# Designing a nanobody against methionine--tRNA ligase

The target is methionine--tRNA ligase from Candidatus Roizmanbacteria, possibly a single domain of it: MDKNTIGFKDFEKLDLRIGEVKDATPVEGSRKLMMLTVDFGTYREPATILAGILEIYNKEDVVGKKFIFVANLEPKEMAGALSNGMMLAADVENEPFLLEVPQKLANGSQVC

The starting nanobody, numbered sequentially along its chain: EVQLVESGGGLVQAGGSLRLSCVASGIIVSKHQMAWYRQPPGNERDWVATIIGELLFYADSVKGRFTVSRDNAKNTLYLQMNSLEPEDTATYYCWDNNNRIWGQGTLVTVSS

Co-folded model of the target and the binder:
């Protein structure tokens, strides 16, 4: 399934930011969802972001680590909890693999 | 029905202190992501501080001067504001991120 070609202006609509996971808890009633508390430094308020990583990763795999997030998605309800962004991960054979970024990167740094 | 009622606003001289309260009903404050925002006259609403569990987050402009906290027995969120400056003049709002509900606001005016 191919996606259509887009212009740079479409890419610019994404607010891609470095975020640090400060807490992570399984979502009750879900086998796949982990609720992440994500710190974007002083760039913006922290966000609660749901990620379908629970079958492979636990809290210790993500807390204190930094990743790339889409910070400007519309809120979406998933399994009775609200997600205010999206964690970027590699999709390999329908399983997510986390893309950890260096610790020296400041929370809230722009990614482009 | 979820209700958030702010109080404690008023007129204060620069360098002074003020404590805002947000009494909540219909939720358990300690189980939600709670925040303070402020809207300066003629401006958009700005994030000030967030409390999630034991995690505290602050906008750069208030870090070191403001402290967010809560009293679980009173189901009340607080904002302690020290070293107030004229640019802190705003209507301050309590926000429950889980329900996306605002309080009615309390006006803080800091005179020079």
């Amino acid at each position: 399934m191919d996606k259509n070609t887009i212009g740079f202006k479409d890419f610019e609509k994404l607010d891609l930011r470095i975020g640090e996971v400060k807490d992570a808890t399984p979502v009750e009633g879900s086998r796949k969802l982990m609720m992440l508390t994500v710190d974007f430094g002083t760039y913006r308020e922290p966000a609660t972001i749901l990620a379908g990583i629970l079958e492979i990763y636990n809290k210790e795999d993500v807390v204190g680590k930094k990743f790339i997030f889409v910070a400007n998605l519309e809120p979406k309800e998933m399994a009775g909890a609200l997600s205010n962004g999206m964690m970027l991960a590699a999709d390999v054979e329908n399983e997510p693999f986390l893309l950890e970024v260096p610790q020296k990167l400041a929370n809230g740094s722009q990614v482009c | 029905e979820v209700q958030l009622v702010e109080s404690g606003g008023g007129l204060v001289q620069a360098g002074g202190s003020l404590r805002l309260s947000c009494v909540a009903s219909g939720i358990i404050v300690s189980k939600h992501q709670m925040a303070w925002y402020r809207q300066p006259p003629g401006n958009e609403r700005d994030w000030v501080a967030t409390i999630i569990g034991e995690l505290l987050f602050y906008a750069d402009s208030v870090k070191g001067r403001f402290t967010v906290s809560r009293d679980n027995a009173k189901n009340t969120l607080y904002l302690q504001m020290n070293s107030l400056e004229p640019e802190d003049t705003a209507t301050y709002y309590c926000w429950d991120n889980n329900n996306r509900i605002w309080g009615q606001g309390t006006l803080v005016t800091v005179s020079s």

Every structure, gain and loss described here is a computational estimate rather than a measurement.

## 1. F57M/R100Y

The starting binder, our first reference, has no reliable pose, so its F57 (CDR2) and R100 (CDR3) have no assignable contacts. Does F57M/R100Y tighten or loosen binding?

Prediction: Loosened, by the look of it. The pose remains uncertain, and neither substitution can be blamed alone.

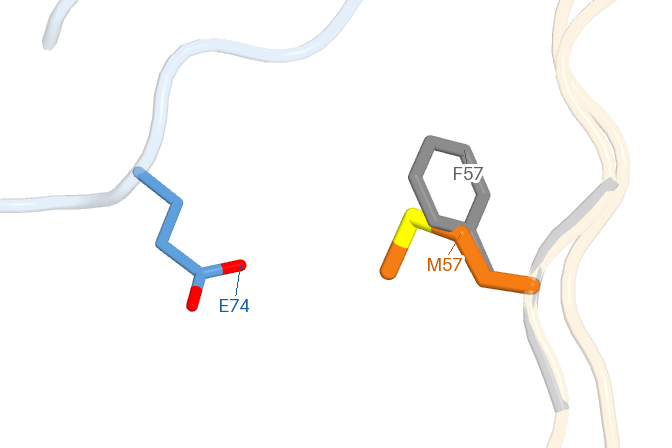
Binder substitution F57M with target E74, showing the old side chain in gray, the new in orange and target residues in blue. Here and below, any dashes link polar atoms that lie close in one sampled model; the text follows the consensus of the predictions, so the two can differ.

## 2. R100F

Should R100F, which trades that same unplaced arginine for an aromatic ring, be considered a gain-of-binding variant?

Prediction: No, it loses binding. Without a dependable pose, contacts cannot say why.

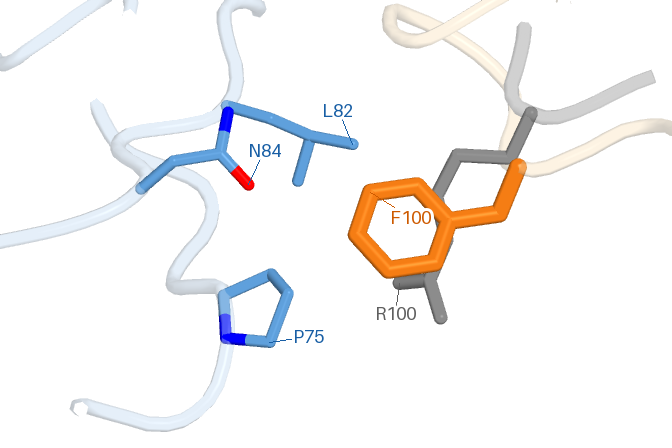
R100F with target P75, L82 and N84.

## 3. N97R

Binder N97, in CDR3, also has no known partner. Is N97R better, worse or a tie?

Prediction: Better, and it becomes the reference. A credible pose emerges, with R97 lying against target E45 and N84 and forming a salt bridge to E45. Arginine's reach and positive charge probably supply an anchor that asparagine cannot.

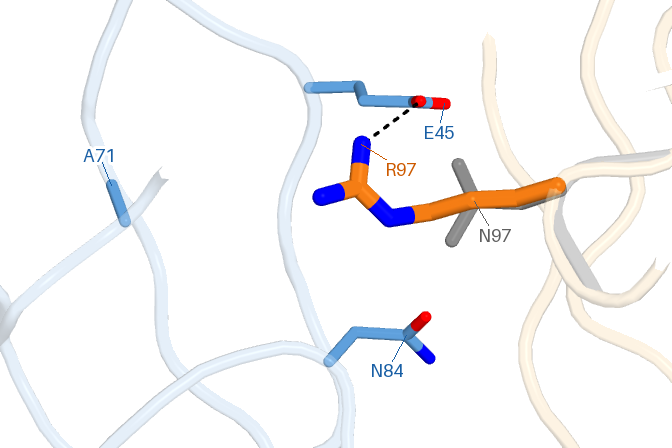
N97R with target E45, A71 and N84.

## 4. Q33V

Binder Q33, in CDR1, hydrogen-bonds to the target's P46 backbone and T48. With Q33V, is binding tightened or loosened?

Prediction: Greatly loosened, and the pose becomes uncertain. Valine's short hydrocarbon side chain cannot make those hydrogen bonds, which is the likely cause.

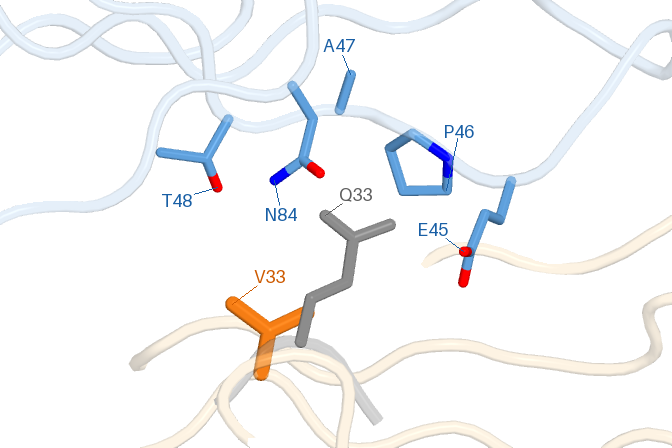
Q33V with target P46, A47 and T48.

## 5. F57T

Binder F57 rests on target T37, D39 and P46. Does F57T count as a gain in binding?

Prediction: No, it loses heavily, with no trustworthy pose. Threonine is presumably too small to cover the surface that the ring spans.

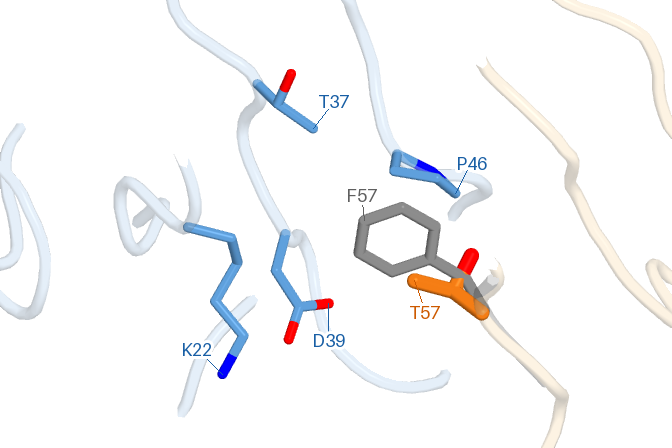
F57T with target K22, T37, D39 and P46.

## 6. N98R

Binder N98, in CDR3, sits against target L82. How would you tag N98R: better, worse or tie?

Prediction: Much worse, and the docking is no longer clear. A long, charged side chain may fit poorly beside leucine, even though arginine helps one position earlier.

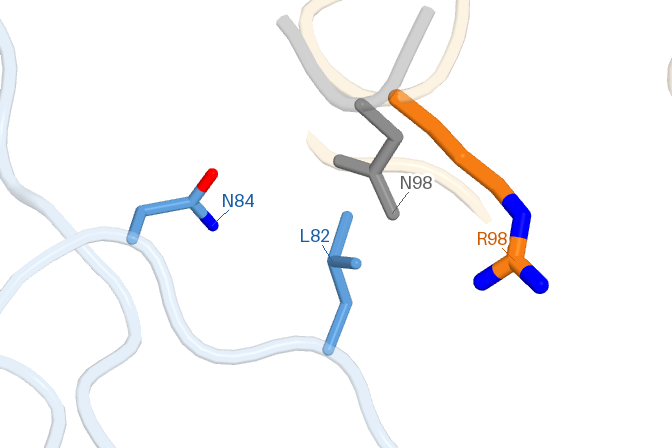
N98R with target L82 and N84.

## 7. L55A

Binder L55, in CDR2, leans on target T37. Does L55A tighten the grip or loosen it?

Prediction: It appears to loosen it, leaving the pose in doubt. Alanine probably falls short of the strand that leucine reaches.

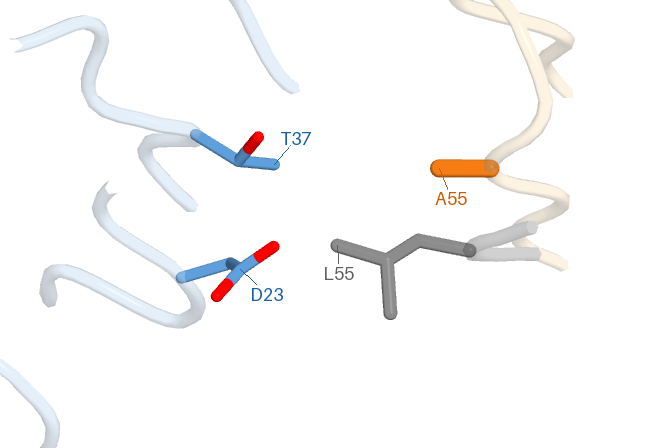
L55A with target D23 and T37.

## 8. Q33R

Back to binder Q33 and its hydrogen bonds to target P46 and T48. Is Q33R a gain-of-binding variant?

Prediction: No, it loses a great deal, and no pose is convincing. Arginine can donate hydrogen bonds, but its extra length and charge may not suit this spot.

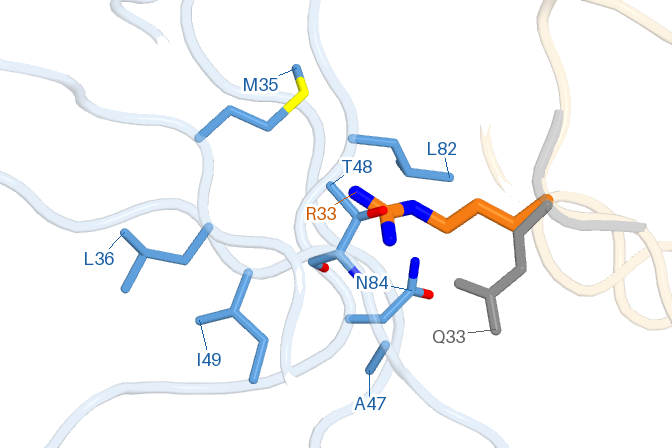
Q33R with target M35, A47, T48 and N84.

## 9. R97N/R100K

Binder R97 pairs with target E45 and touches N84, while binder R100 lies against target P75. Better, worse or tie for R97N/R100K?

Prediction: Worse, with the pose unresolved again. Removing the salt bridge is the natural suspect given variant 3, although the lysine's effect is not isolated.

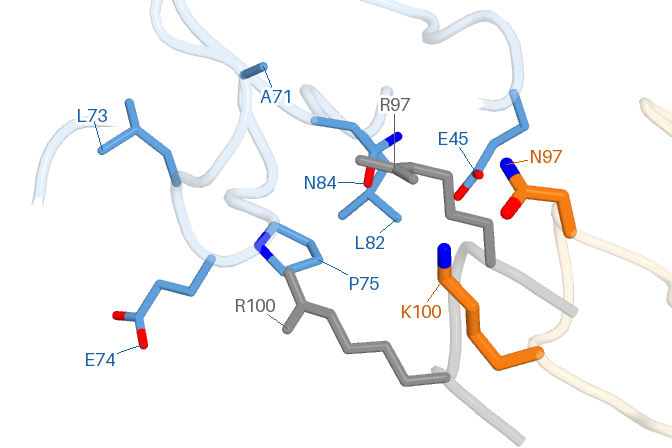
R97N/R100K with target E45, P75 and N84.

## 10. Q33Y

Q33Y puts an aromatic ring where the binder's glutamine bonds to target P46 and T48. Tighter or looser?

Prediction: Far looser, without a reliable pose. Together with valine and arginine, tyrosine suggests that this site needs both glutamine's size and its amide.

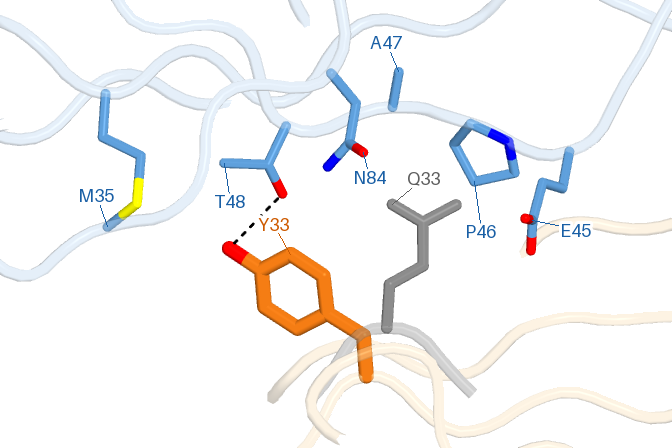
Q33Y with target P46, T48 and N84.

## 11. I52D

Binder I52, in CDR2, presses against target P46. Should I52D be called a gain in binding?

Prediction: No, it is a large loss, and the pose is uncertain. Aspartate likely pays to shed water beside a proline ring that offers no compensating charge.

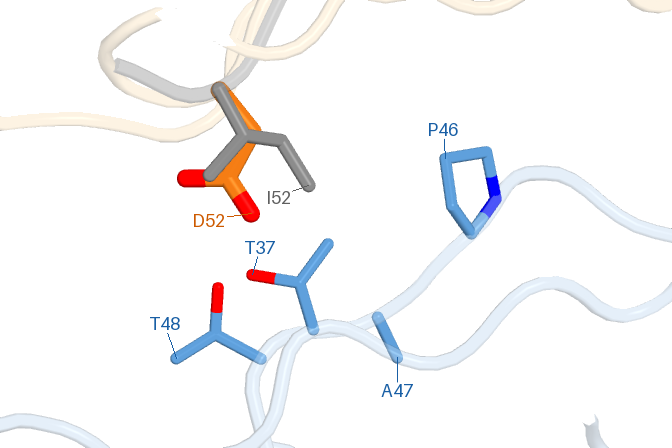
I52D with target T37, P46 and T48.

## 12. T50V

Binder T50, also in CDR2, contacts target P46 too. Tag T50V as better, worse or a tie.

Prediction: Much better, making it the new reference. V50 still meets P46, and swapping a hydroxyl for a methyl probably suits the nonpolar ring. The gain comes even though binder Q33 and I52 lose their contacts with P46 and binder Y37 loses its contact with target E45.

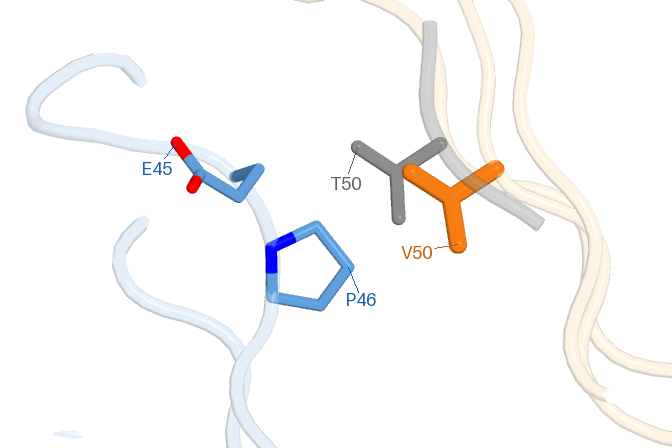
T50V with target E45 and P46.

## 13. F57R

Binder F57 now covers target K22, T37, D39 and P46. With F57R, is binding tightened or loosened?

Prediction: Sharply loosened, it seems. R57 retains only T37, and the pose shifts. Binder Q33 switches its hydrogen bond from target T48 to N84, and binder V50 slides from target P46 to E45. As with threonine, losing the broad, flat ring looks costly.

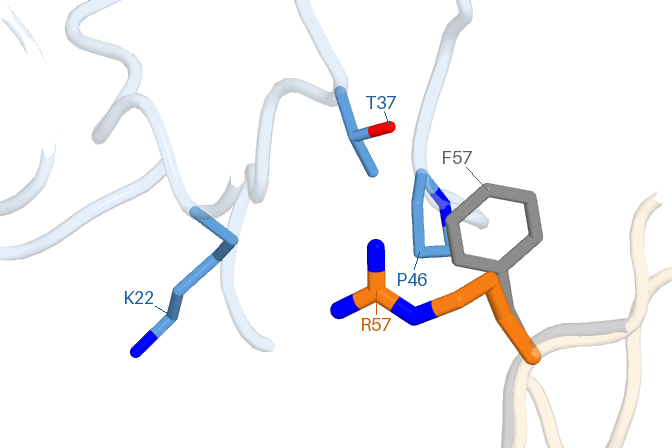
F57R with target K22, T37 and P46.

## 14. V50T/L56T

Binder V50 sits on target P46, whereas L56, also in CDR2, has no consistent partner. Is V50T/L56T a gain-of-binding variant?

Prediction: No, it loses badly. T50 still touches P46, and T56 stays uninvolved. Binder Q33 and I52 regain P46, but binder R97 loses its hydrogen bond to that residue's backbone and sits near the like-charged target R44. Variant 12 points to the restored hydroxyl at position 50, though L56T may contribute.

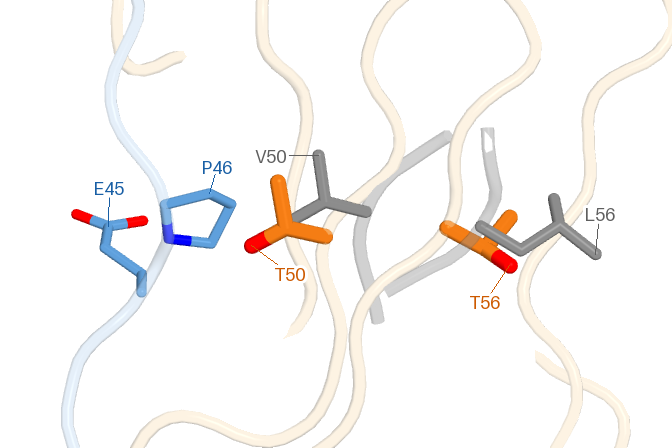
V50T/L56T with target E45 and P46.

## 15. R100S

Binder R100 now only grazes target P75 and L82. Is R100S better, worse or a tie?

Prediction: Worse. S100 makes no lasting contact. Elsewhere, binder F57 loses target D39, binder L55 moves from target K22 to D23, and binder R97 approaches target R44. Serine may be too short to steady this edge, though such faint contacts explain little.

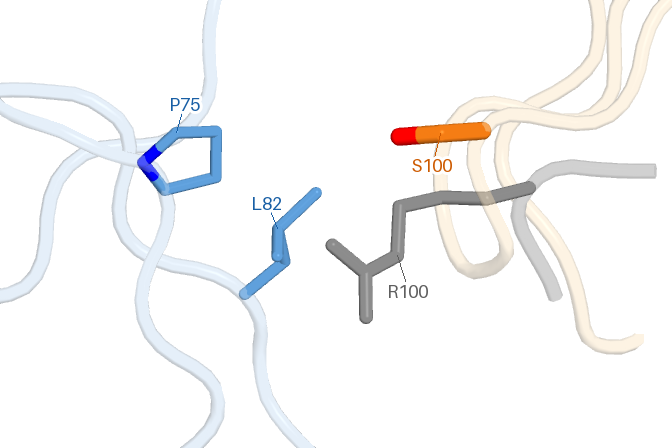
R100S with target P75 and L82.

## 16. W95K/R100M

Binder W95, in CDR3, has no stable target contact, and R100 brushes target P75 and L82. Does W95K/R100M tighten or loosen binding?

Prediction: Tightened, apparently, so this becomes the reference. K95 stays out of contact, and M100 brushes the same residues. The new contacts lie elsewhere: binder R97 forms a salt bridge with target E45, binder Y37 touches E45, and binder I52 meets target T48. The effect may be indirect, and neither substitution can take sole credit.

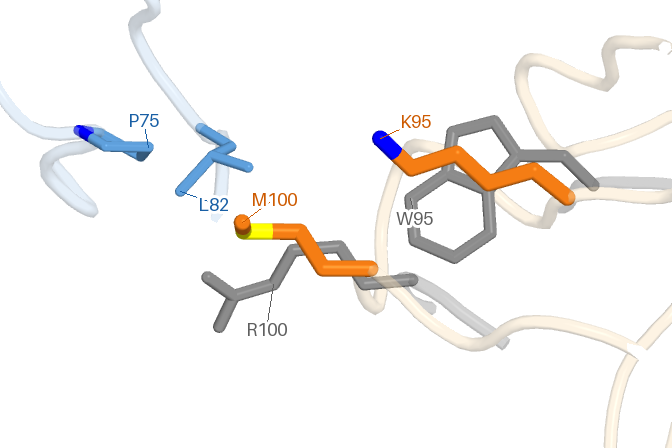
W95K/R100M with target P75 and L82.

## 17. Q33D/F57V

Binder Q33 touches and hydrogen-bonds to target T48, while binder F57 spans target K22, T37, D39 and P46. Should Q33D/F57V be considered a gain?

Prediction: No, it suffers a large loss and has no dependable pose. Both side chains get shorter at positions already seen to be sensitive, so either or both could be responsible.

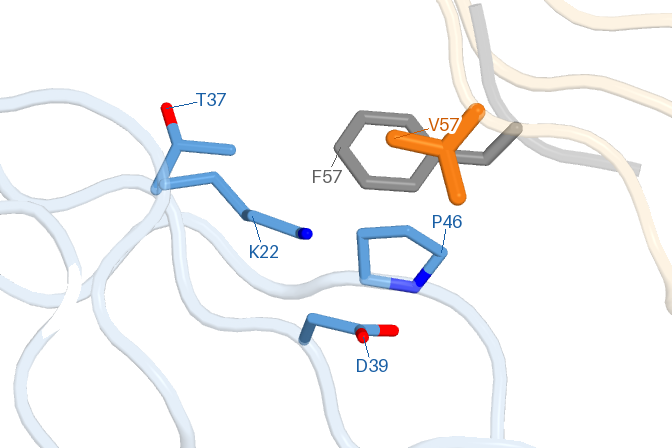
F57V with target K22, T37, D39 and P46.

## What this target wants

The best design is variant 16, which carries T50V/W95K/N97R/R100M. It has a confidently modelled interface and is predicted to bind far better than the start.

Its sequence: EVQLVESGGGLVQAGGSLRLSCVASGIIVSKHQMAWYRQPPGNERDWVAVIIGELLFYADSVKGRFTVSRDNAKNTLYLQMNSLEPEDTATYYCKDRNNMIWGQGTLVTVSS

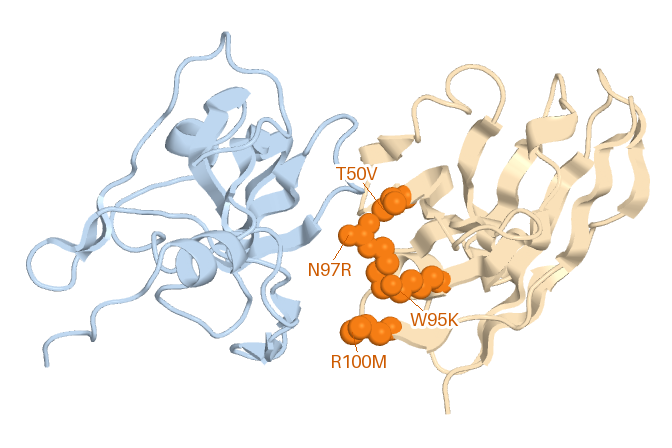
The whole final complex, with the target in pale blue, the binder in pale orange and side chains that differ from the start as orange spheres.

The predictions favor a binder built around the target's R44–P46 loop. Target P46 wants nonpolar company, supplied by binder V50, I52, F57 and framework W47, which also lies against target R44 and E45. Target E45 wants polar partners: a salt bridge from binder R97, which also hydrogen-bonds to the P46 backbone, and a hydrogen bond from framework Y37.

On the neighboring strands, the models favor glutamine at binder position 33 to hydrogen-bond with target T48, leucine at 55 against target K22 and T37, and a flat aromatic ring at 57 reaching across to target D39. Binder K95 and M100 are supported only as a pair.

The same predictions argue against replacing binder Q33 or F57, shortening L55, putting a hydroxyl at 50 or an acid at 52, or placing arginine at 98. At position 100, they disfavor serine and, in the poorly posed starting design, phenylalanine.